Q: What is the target, and where does the binder sit?

A: It is endoribonuclease YbeY from Candidatus Uhrbacteria, possibly just one domain. The binder, a nanobody, covers several strands, a neighbouring loop and part of a helix. All structures and binding effects here are computed, not measured.

Q: These are the sequences, each numbered sequentially without an antibody scheme.

Target: MLKADWSNSPLSEKSQMEILREVSLILKIKKDLLVSLAFVSPAIIKKLNGNYRGKDKVTDVLSFPFINVDNLVGEVLVCLEQAKKQAEEFQHSLEEEITILLVHGLIHLFGFDHLKKLEAEKMFALQKKVLKKLDIDWEIPEAG

Starting binder: EVQLVESGGGLVQAGGSLRLSCVASGIGSPFLTAAWYRQPPGNERDWVATIGPIFNKYADSVKGRFTVSRDNAKNTLYLQMNSLEPEDTATYYCWDTQNKIWGQGTLVTVSS

In silico complex, binder last:
């Protein structure tokens, strides 16, 4: 079962638990693992994106996996302001957009690499299944 | 070309403090995700602490005594070790998760 430490989360405790539960079930997580989940400013995520991926720009979500730490999976950071923009653009609630981004980031921590087409297709299929259990009818985006 | 060099180890009496440093060279990105490990004599490497972009995590055995931090301007990872005990005697290593490299280690000996 995934357990999480949260920073600056706008989600209810119920929503937080449901996301972790459904991700745990779809990934078949058999032991307690710890993730760290934070909501950060555009300035913070732009700096981290530049340092981590070499892209000096704002992004919606970043995943930082930990290696060689058995019970620590990593960190997922969501830019709340970018999530607000995307919720308006895609015409769904902020909570739905945040849930989409968190599920994506969590699945990515488990070694799925969207830079490879086959891994991206598998990752998006898992993401769609989790989101459907959370009552979010999400369409897999076009490549890019 | 990427190298990690630990320093600050030495002999210290129980109850004392040490500050370890790990300096990175040959990288453009500082320690965004990194860790400290230690290897007691004759044993395997054990995880000590992890520093992430937002959160720091610690092994139960060092929680409350050790603090991990970084200075990105100096490409340096720190481990502040307080209230040292003889069981803390080990070679301490830094691990840079992003570049997947180990440092060479620095020996800490805690005497009774």
């Amino acid at each position: 079962m995934l357990k999480a430490d949260w920073s600056n989360s706008p989600l209810s405790e119920k929503s937080q638990m449901e996301i972790l539960r459904e991700v745990s079930l779809i990934l078949k997580i058999k032991k307690d693992l710890l993730v760290s989940l934070a909501f950060v400013s555009p300035a913070i995520i732009k700096k981290l994106n530049g340092n981590y991926r070499g892209k000096d720009k704002v992004t919606d979500v970043l995943s930082f996996p930990f290696i060689n730490v058995d019970n620590l999976v990593g960190e997922v950071l969501v830019c709340l302001e970018q999530a607000k923009k995307q919720a308006e653009e895609f015409q769904h609630s902020l909570e739905e957009e945040i849930t989409i981004l968190l599920v994506h980031g969590l699945i990515h921590l488990f070694g799925f690499d969207h830079l490879k087409k086959l891994e991206a297709e598998k990752m998006f299929a898992l993401q769609k299944k989790v989101l459907k259990k959370l009552d979010i009818d999400w369409e897999i985006p076009e490549a890019g | 070309e990427v190298q990690l060099v630990e320093s600050g180890g030495g002999l210290v009496q129980a109850g004392g403090s040490l500050r370890l440093s790990c300096v990175a060279s040959g990288i453009g990105s500082p320690f965004l995700t990194a860790a400290w490990y230690r290897q007691p004599p004759g044993n395997e490497r054990d995880w000590v602490a992890t520093i992430g972009p937002i959160f720091n995590k610690y092994a139960d055995s060092v929680k409350g005594r050790f603090t991990v931090s970084r200075d990105n301007a100096k490409n340096t990872l720190y481990l502040q070790m307080n209230s040292l005990e003889p069981e803390d005697t080990a070679t301490y290593y830094c691990w840079d998760t992003q570049n997947k490299i180990w440092g060479q280690g620095t020996l800490v000996t805690v005497s009774s």

The binder's Phe55, in CDR2, lies against target Asp5, Ser7, Ser36, Leu37, Ala38 and Glu75. Would F55Y strengthen the grip?

A: No, the predicted grip weakens. Tyrosine hydrogen-bonds to target Asp5 but leaves Ser7, Leu37 and Ala38, so its hydroxyl may displace the ring.

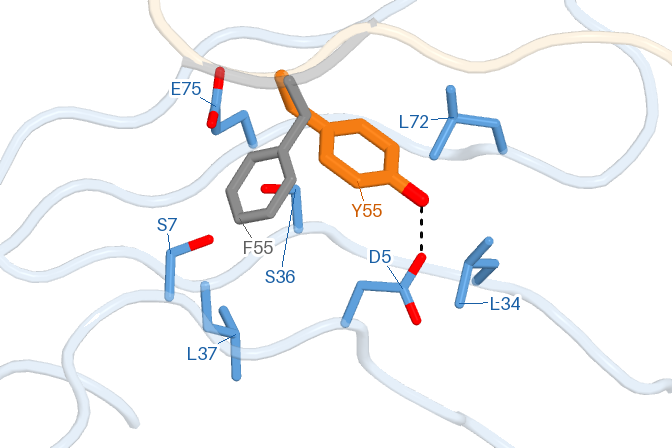
F55Y near target Asp5 and Ser36, with the old side chain gray, the new orange and target residues blue. Only one of the repeated predictions is pictured each time, with dashes for its possible hydrogen bonds; the text follows the consensus of the predictions, so the two can differ.

Q: Does F55D, at the same spot, strengthen or weaken the complex?

A: It weakens it greatly in the prediction, leaving no reliable pose. The carboxylate probably repels target Asp5 and Glu75.

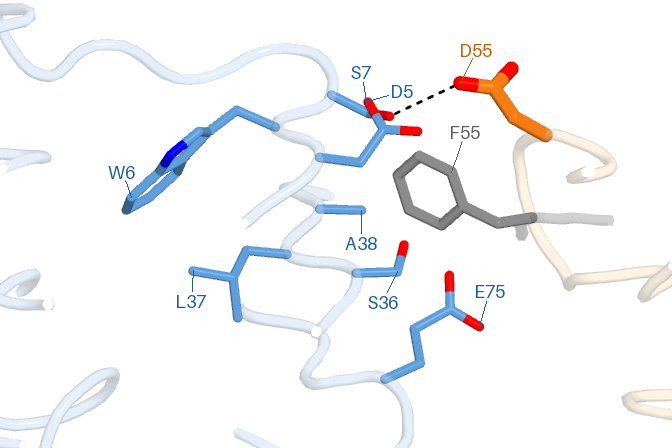
F55D near target Asp5 and Glu75.

Q: The binder's Gly52, in CDR2, only grazes target Phe66 and Glu75. Is the G52H variant going to bind worse?

A: Yes, far worse by prediction, with no dependable placement. A rigid, polar ring may fit this gap poorly.

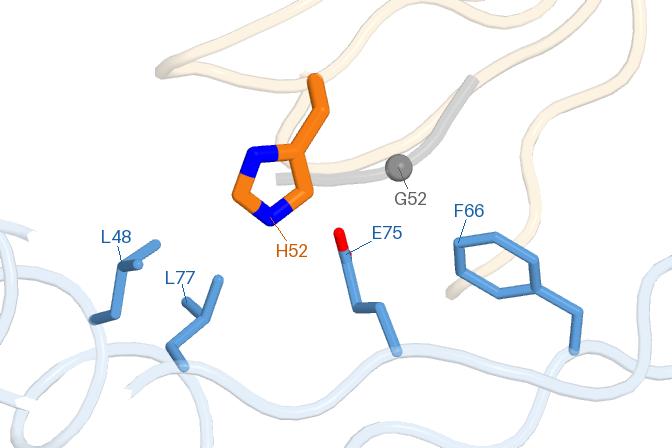
G52H near target Phe66 and Glu75.

Q: The binder's Lys57, in CDR2, forms a salt bridge with target Asp5 and touches Leu34 and Leu72. Would K57L tighten the hold?

A: No, the modelled hold weakens sharply and the pose becomes uncertain. Leucine presumably offers nothing to the nearby polar groups.

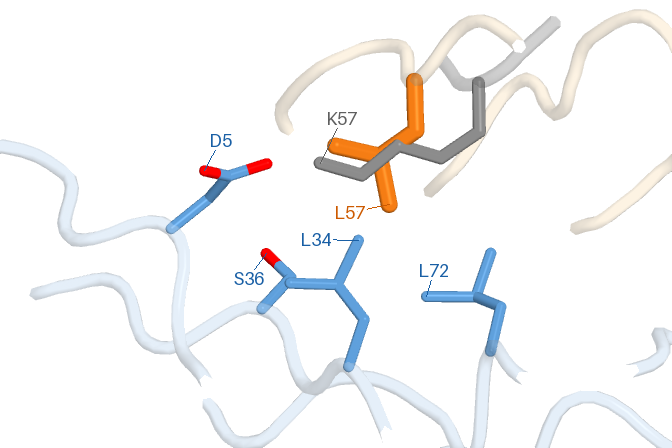
K57L near target Asp5, Leu34 and Leu72.

Q: Does F55T, removing the ring from the target's strands, help or hurt?

A: It hurts predicted binding. Threonine hydrogen-bonds to target Ser36 and Glu75, apparently too little to replace the ring's packing in this parent.

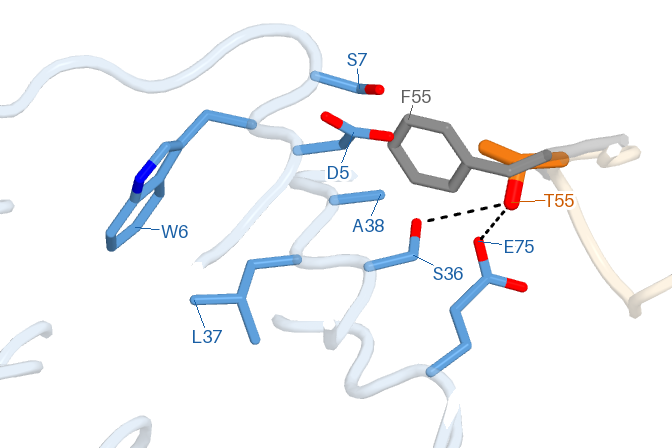
F55T near target Ser36 and Glu75.

Q: K57Y replaces the lysine paired with target Asp5. Will this variant bind worse?

A: No, it is predicted to bind better and becomes the parent. Tyrosine rests against target Leu34, Phe66 and Leu72 and hydrogen-bonds to Ser36 and Glu75. Broad packing with a polar tip seems to outweigh the salt bridge.

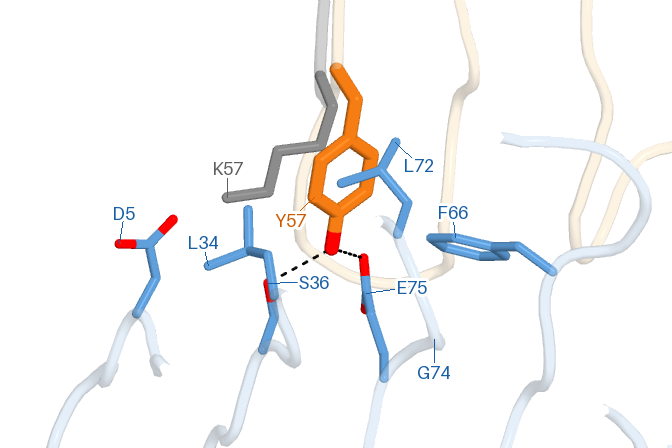
K57Y among target Leu34, Ser36, Phe66, Leu72 and Glu75.

Q: The binder's Thr97, in CDR3, touches target Ile67. Would T97N strengthen the grip?

A: Yes, the computed grip strengthens, and the mutation joins K57Y in the parent. Asparagine contacts target Phe66 and hydrogen-bonds to the backbone of Pro65 and Ile67. Its amide likely suits that exposed main chain.

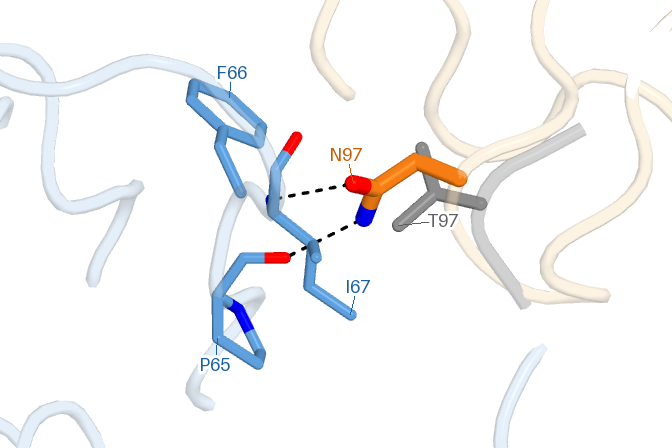
T97N near target Pro65, Phe66 and Ile67.

Q: The binder's Leu32, in CDR1, meets target Asn51, Tyr52 and Phe64. Does L32Y strengthen or weaken the complex?

A: Neither, in the model, so leucine stays. Tyrosine reaches target Leu48 and hydrogen-bonds to Asn51 but leaves Tyr52 and Phe64, probably an even trade.

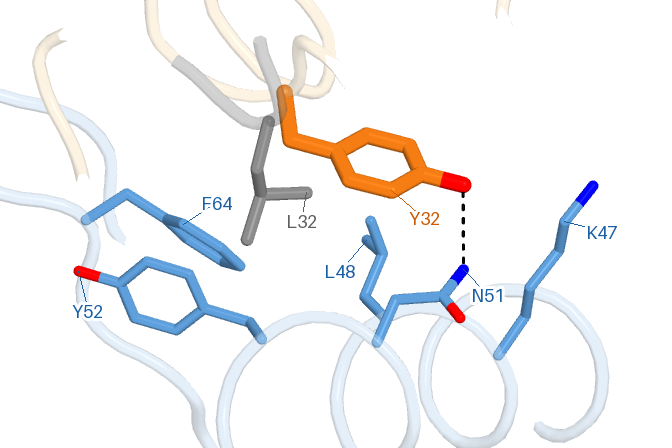
L32Y near target Leu48, Asn51, Tyr52 and Phe64.

Q: G52L enlarges the glycine that skims target Phe66 and Glu75. Is this variant going to bind worse?

A: No, predicted binding improves, and the parent now carries K57Y+T97N+G52L. Leucine nestles against target Phe66, Leu72 and Glu75. A flexible hydrocarbon seems to fill the gap better than histidine, though that mutation was made in an earlier parent.

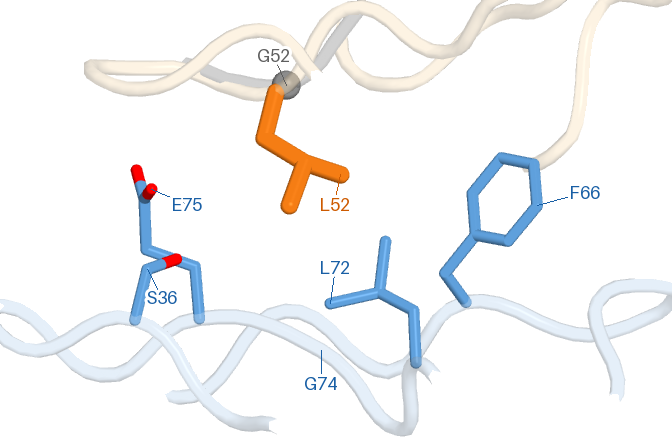
G52L near target Phe66, Leu72 and Glu75.

Q: The binder's Phe55 now contacts target Asp5, Trp6, Ser7 and Ser36. Would F55A improve the hold?

A: No, predicted binding stays roughly where it was, and the parent is unchanged. Only the backbone hydrogen bond to target Glu75 remains. The ring appears dispensable here, perhaps because the earlier mutations now anchor the binder.

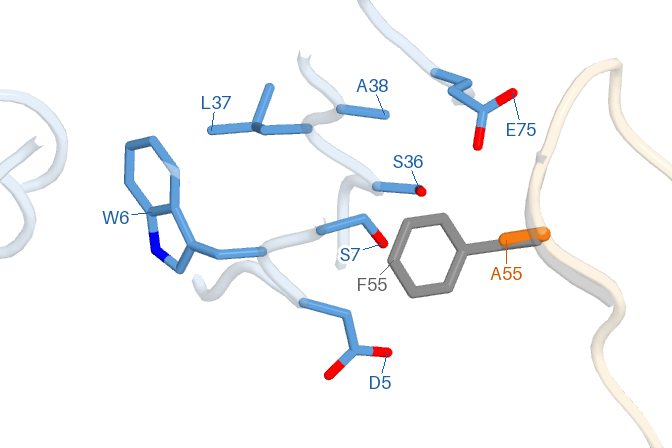
F55A near target Asp5, Ser36 and Glu75.

Q: The binder's Thr33, in CDR1, touches target Phe64. Does T33W strengthen or weaken the complex?

A: It weakens the modelled complex. Tryptophan adds contacts with target Tyr52 and Phe66 and a hydrogen bond to Pro65's backbone, while binder Gln98 loses Tyr52. Crowding is possible, but the contacts alone don't explain the decline.

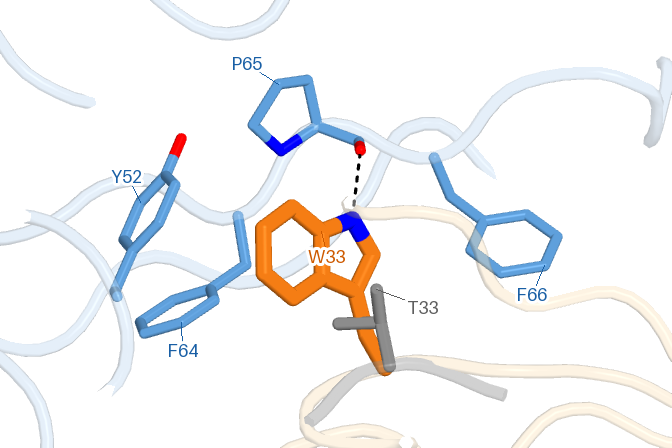
T33W near target Tyr52, Phe64, Pro65 and Phe66.

Q: The binder's Thr50, in CDR2, sits against target Phe66 and Leu72. Will the T50A variant bind worse?

A: No, about equally by prediction, so threonine stays. Alanine keeps target Phe66 and swaps Leu72 for Val69, suggesting that the hydroxyl matters little.

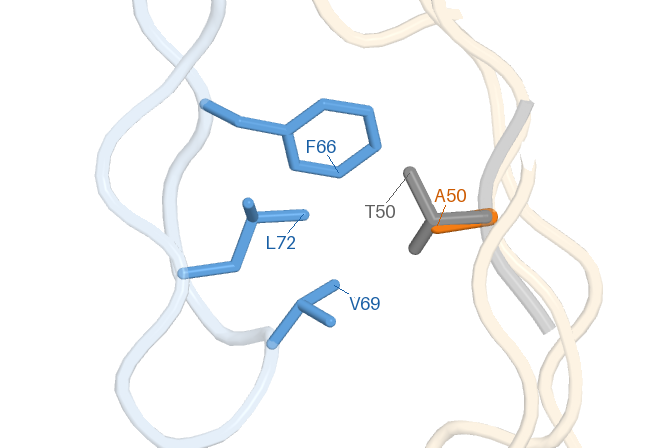
T50A near target Phe66, Val69 and Leu72.

Q: Would T33S, trimming the threonine beside target Phe64, strengthen the grip?

A: No, the expected grip hardly changes, and the mutation is dropped. Serine touches target Phe66 instead, so a small residue seems sufficient.

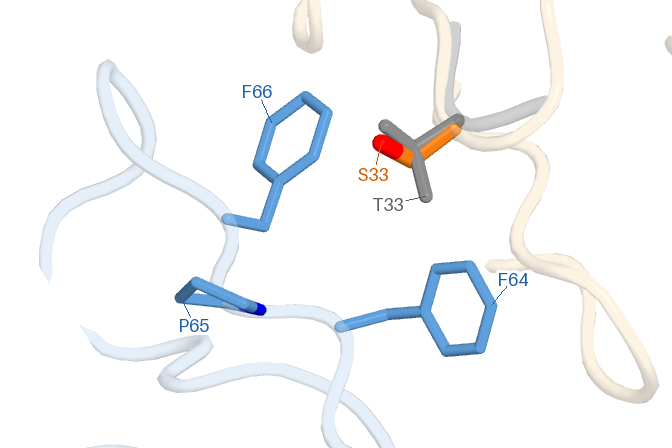
T33S near target Phe64 and Phe66.

Q: The binder's Gln98, in CDR3, leans on target Tyr52. Does Q98V help or hurt?

A: Neither, as computed, so glutamine stays. Valine touches the same ring, suggesting that the amide is unnecessary.

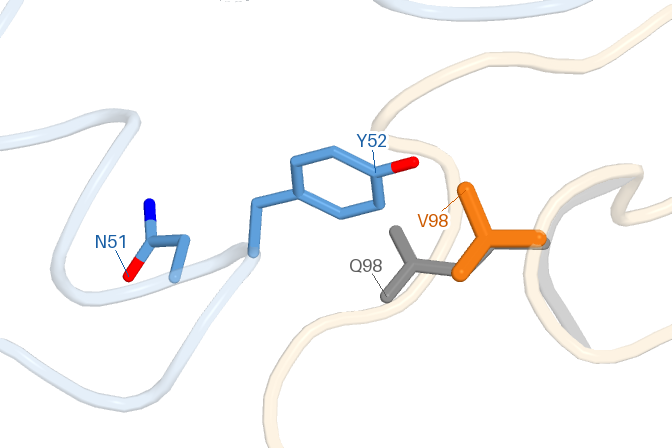
Q98V near target Asn51 and Tyr52.

Q: L32N puts an amide where leucine meets target Asn51, Tyr52 and Phe64. Is this variant going to bind worse?

A: No, it is predicted to bind about equally and is not kept. Asparagine retains only target Phe64, so the helix contacts from this position probably contribute little.

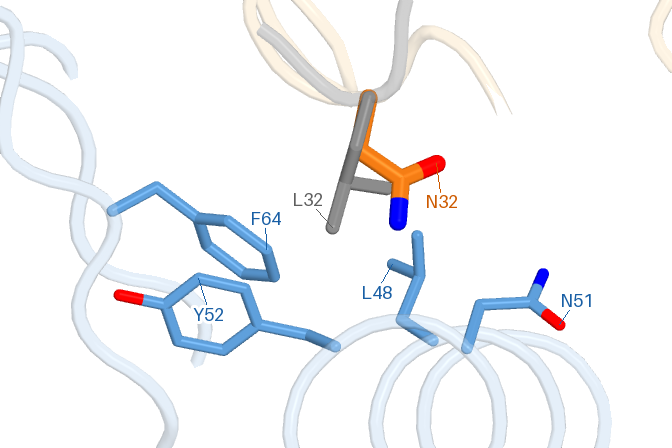
L32N near target Asn51, Tyr52 and Phe64.

Q: Would F55R, replacing the ring beside target Asp5 and Ser36, tighten the hold?

A: No, predicted binding is about level, and phenylalanine stays. Arginine hydrogen-bonds to target Ser7 and Trp6's backbone but forms no salt bridge with Asp5. Like alanine, it preserves the backbone bond to Glu75, which may be enough in this parent.

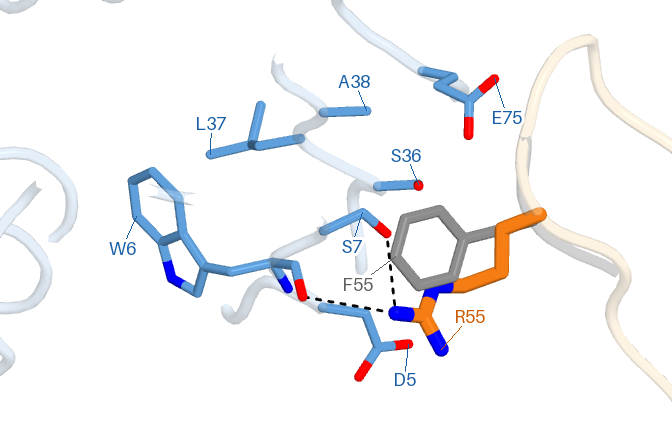
F55R near target Asp5, Trp6, Ser7 and Glu75.

Q: Which design comes out best?

A: G52L+K57Y+T97N, which is predicted to bind far better than the start, with a confidently modelled interface.

Its sequence: EVQLVESGGGLVQAGGSLRLSCVASGIGSPFLTAAWYRQPPGNERDWVATILPIFNYYADSVKGRFTVSRDNAKNTLYLQMNSLEPEDTATYYCWDNQNKIWGQGTLVTVSS

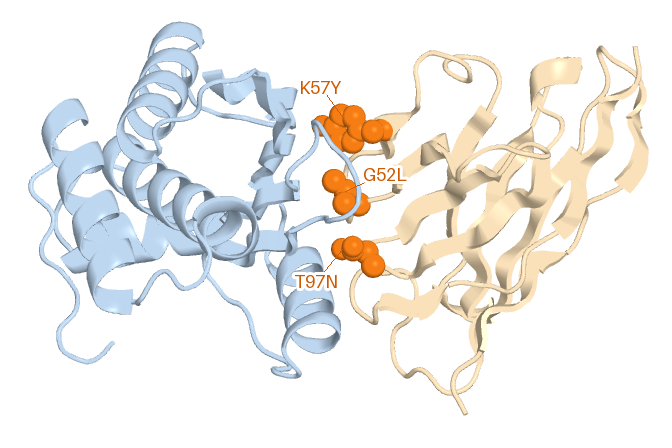
The whole final complex, with the target pale blue, the binder pale orange and the mutated side chains as orange spheres.

Q: What does this target want from a binder?

A: The predictions favor packing around target Phe66 and Leu72, supported by hydrogen bonds. Binder position 52 suits a hydrophobic leucine. Position 57 suits tyrosine, which in the final model touches target Leu34 and Leu72 and hydrogen-bonds to Asp5. Position 97 suits an amide that reaches the target's backbone at Pro65. The backbones of binder Ile54 and Phe55 also bond to target Glu75.

Binder positions 32, 50 and 98 tolerate the mutations tried, and 33 appears best kept small. Position 55 prefers phenylalanine to tyrosine or threonine in the starting design, but accepts alanine or arginine in the improved one. The predictions argue against tryptophan at 33 and, most strongly, against aspartate at 55, histidine at 52 and leucine at 57.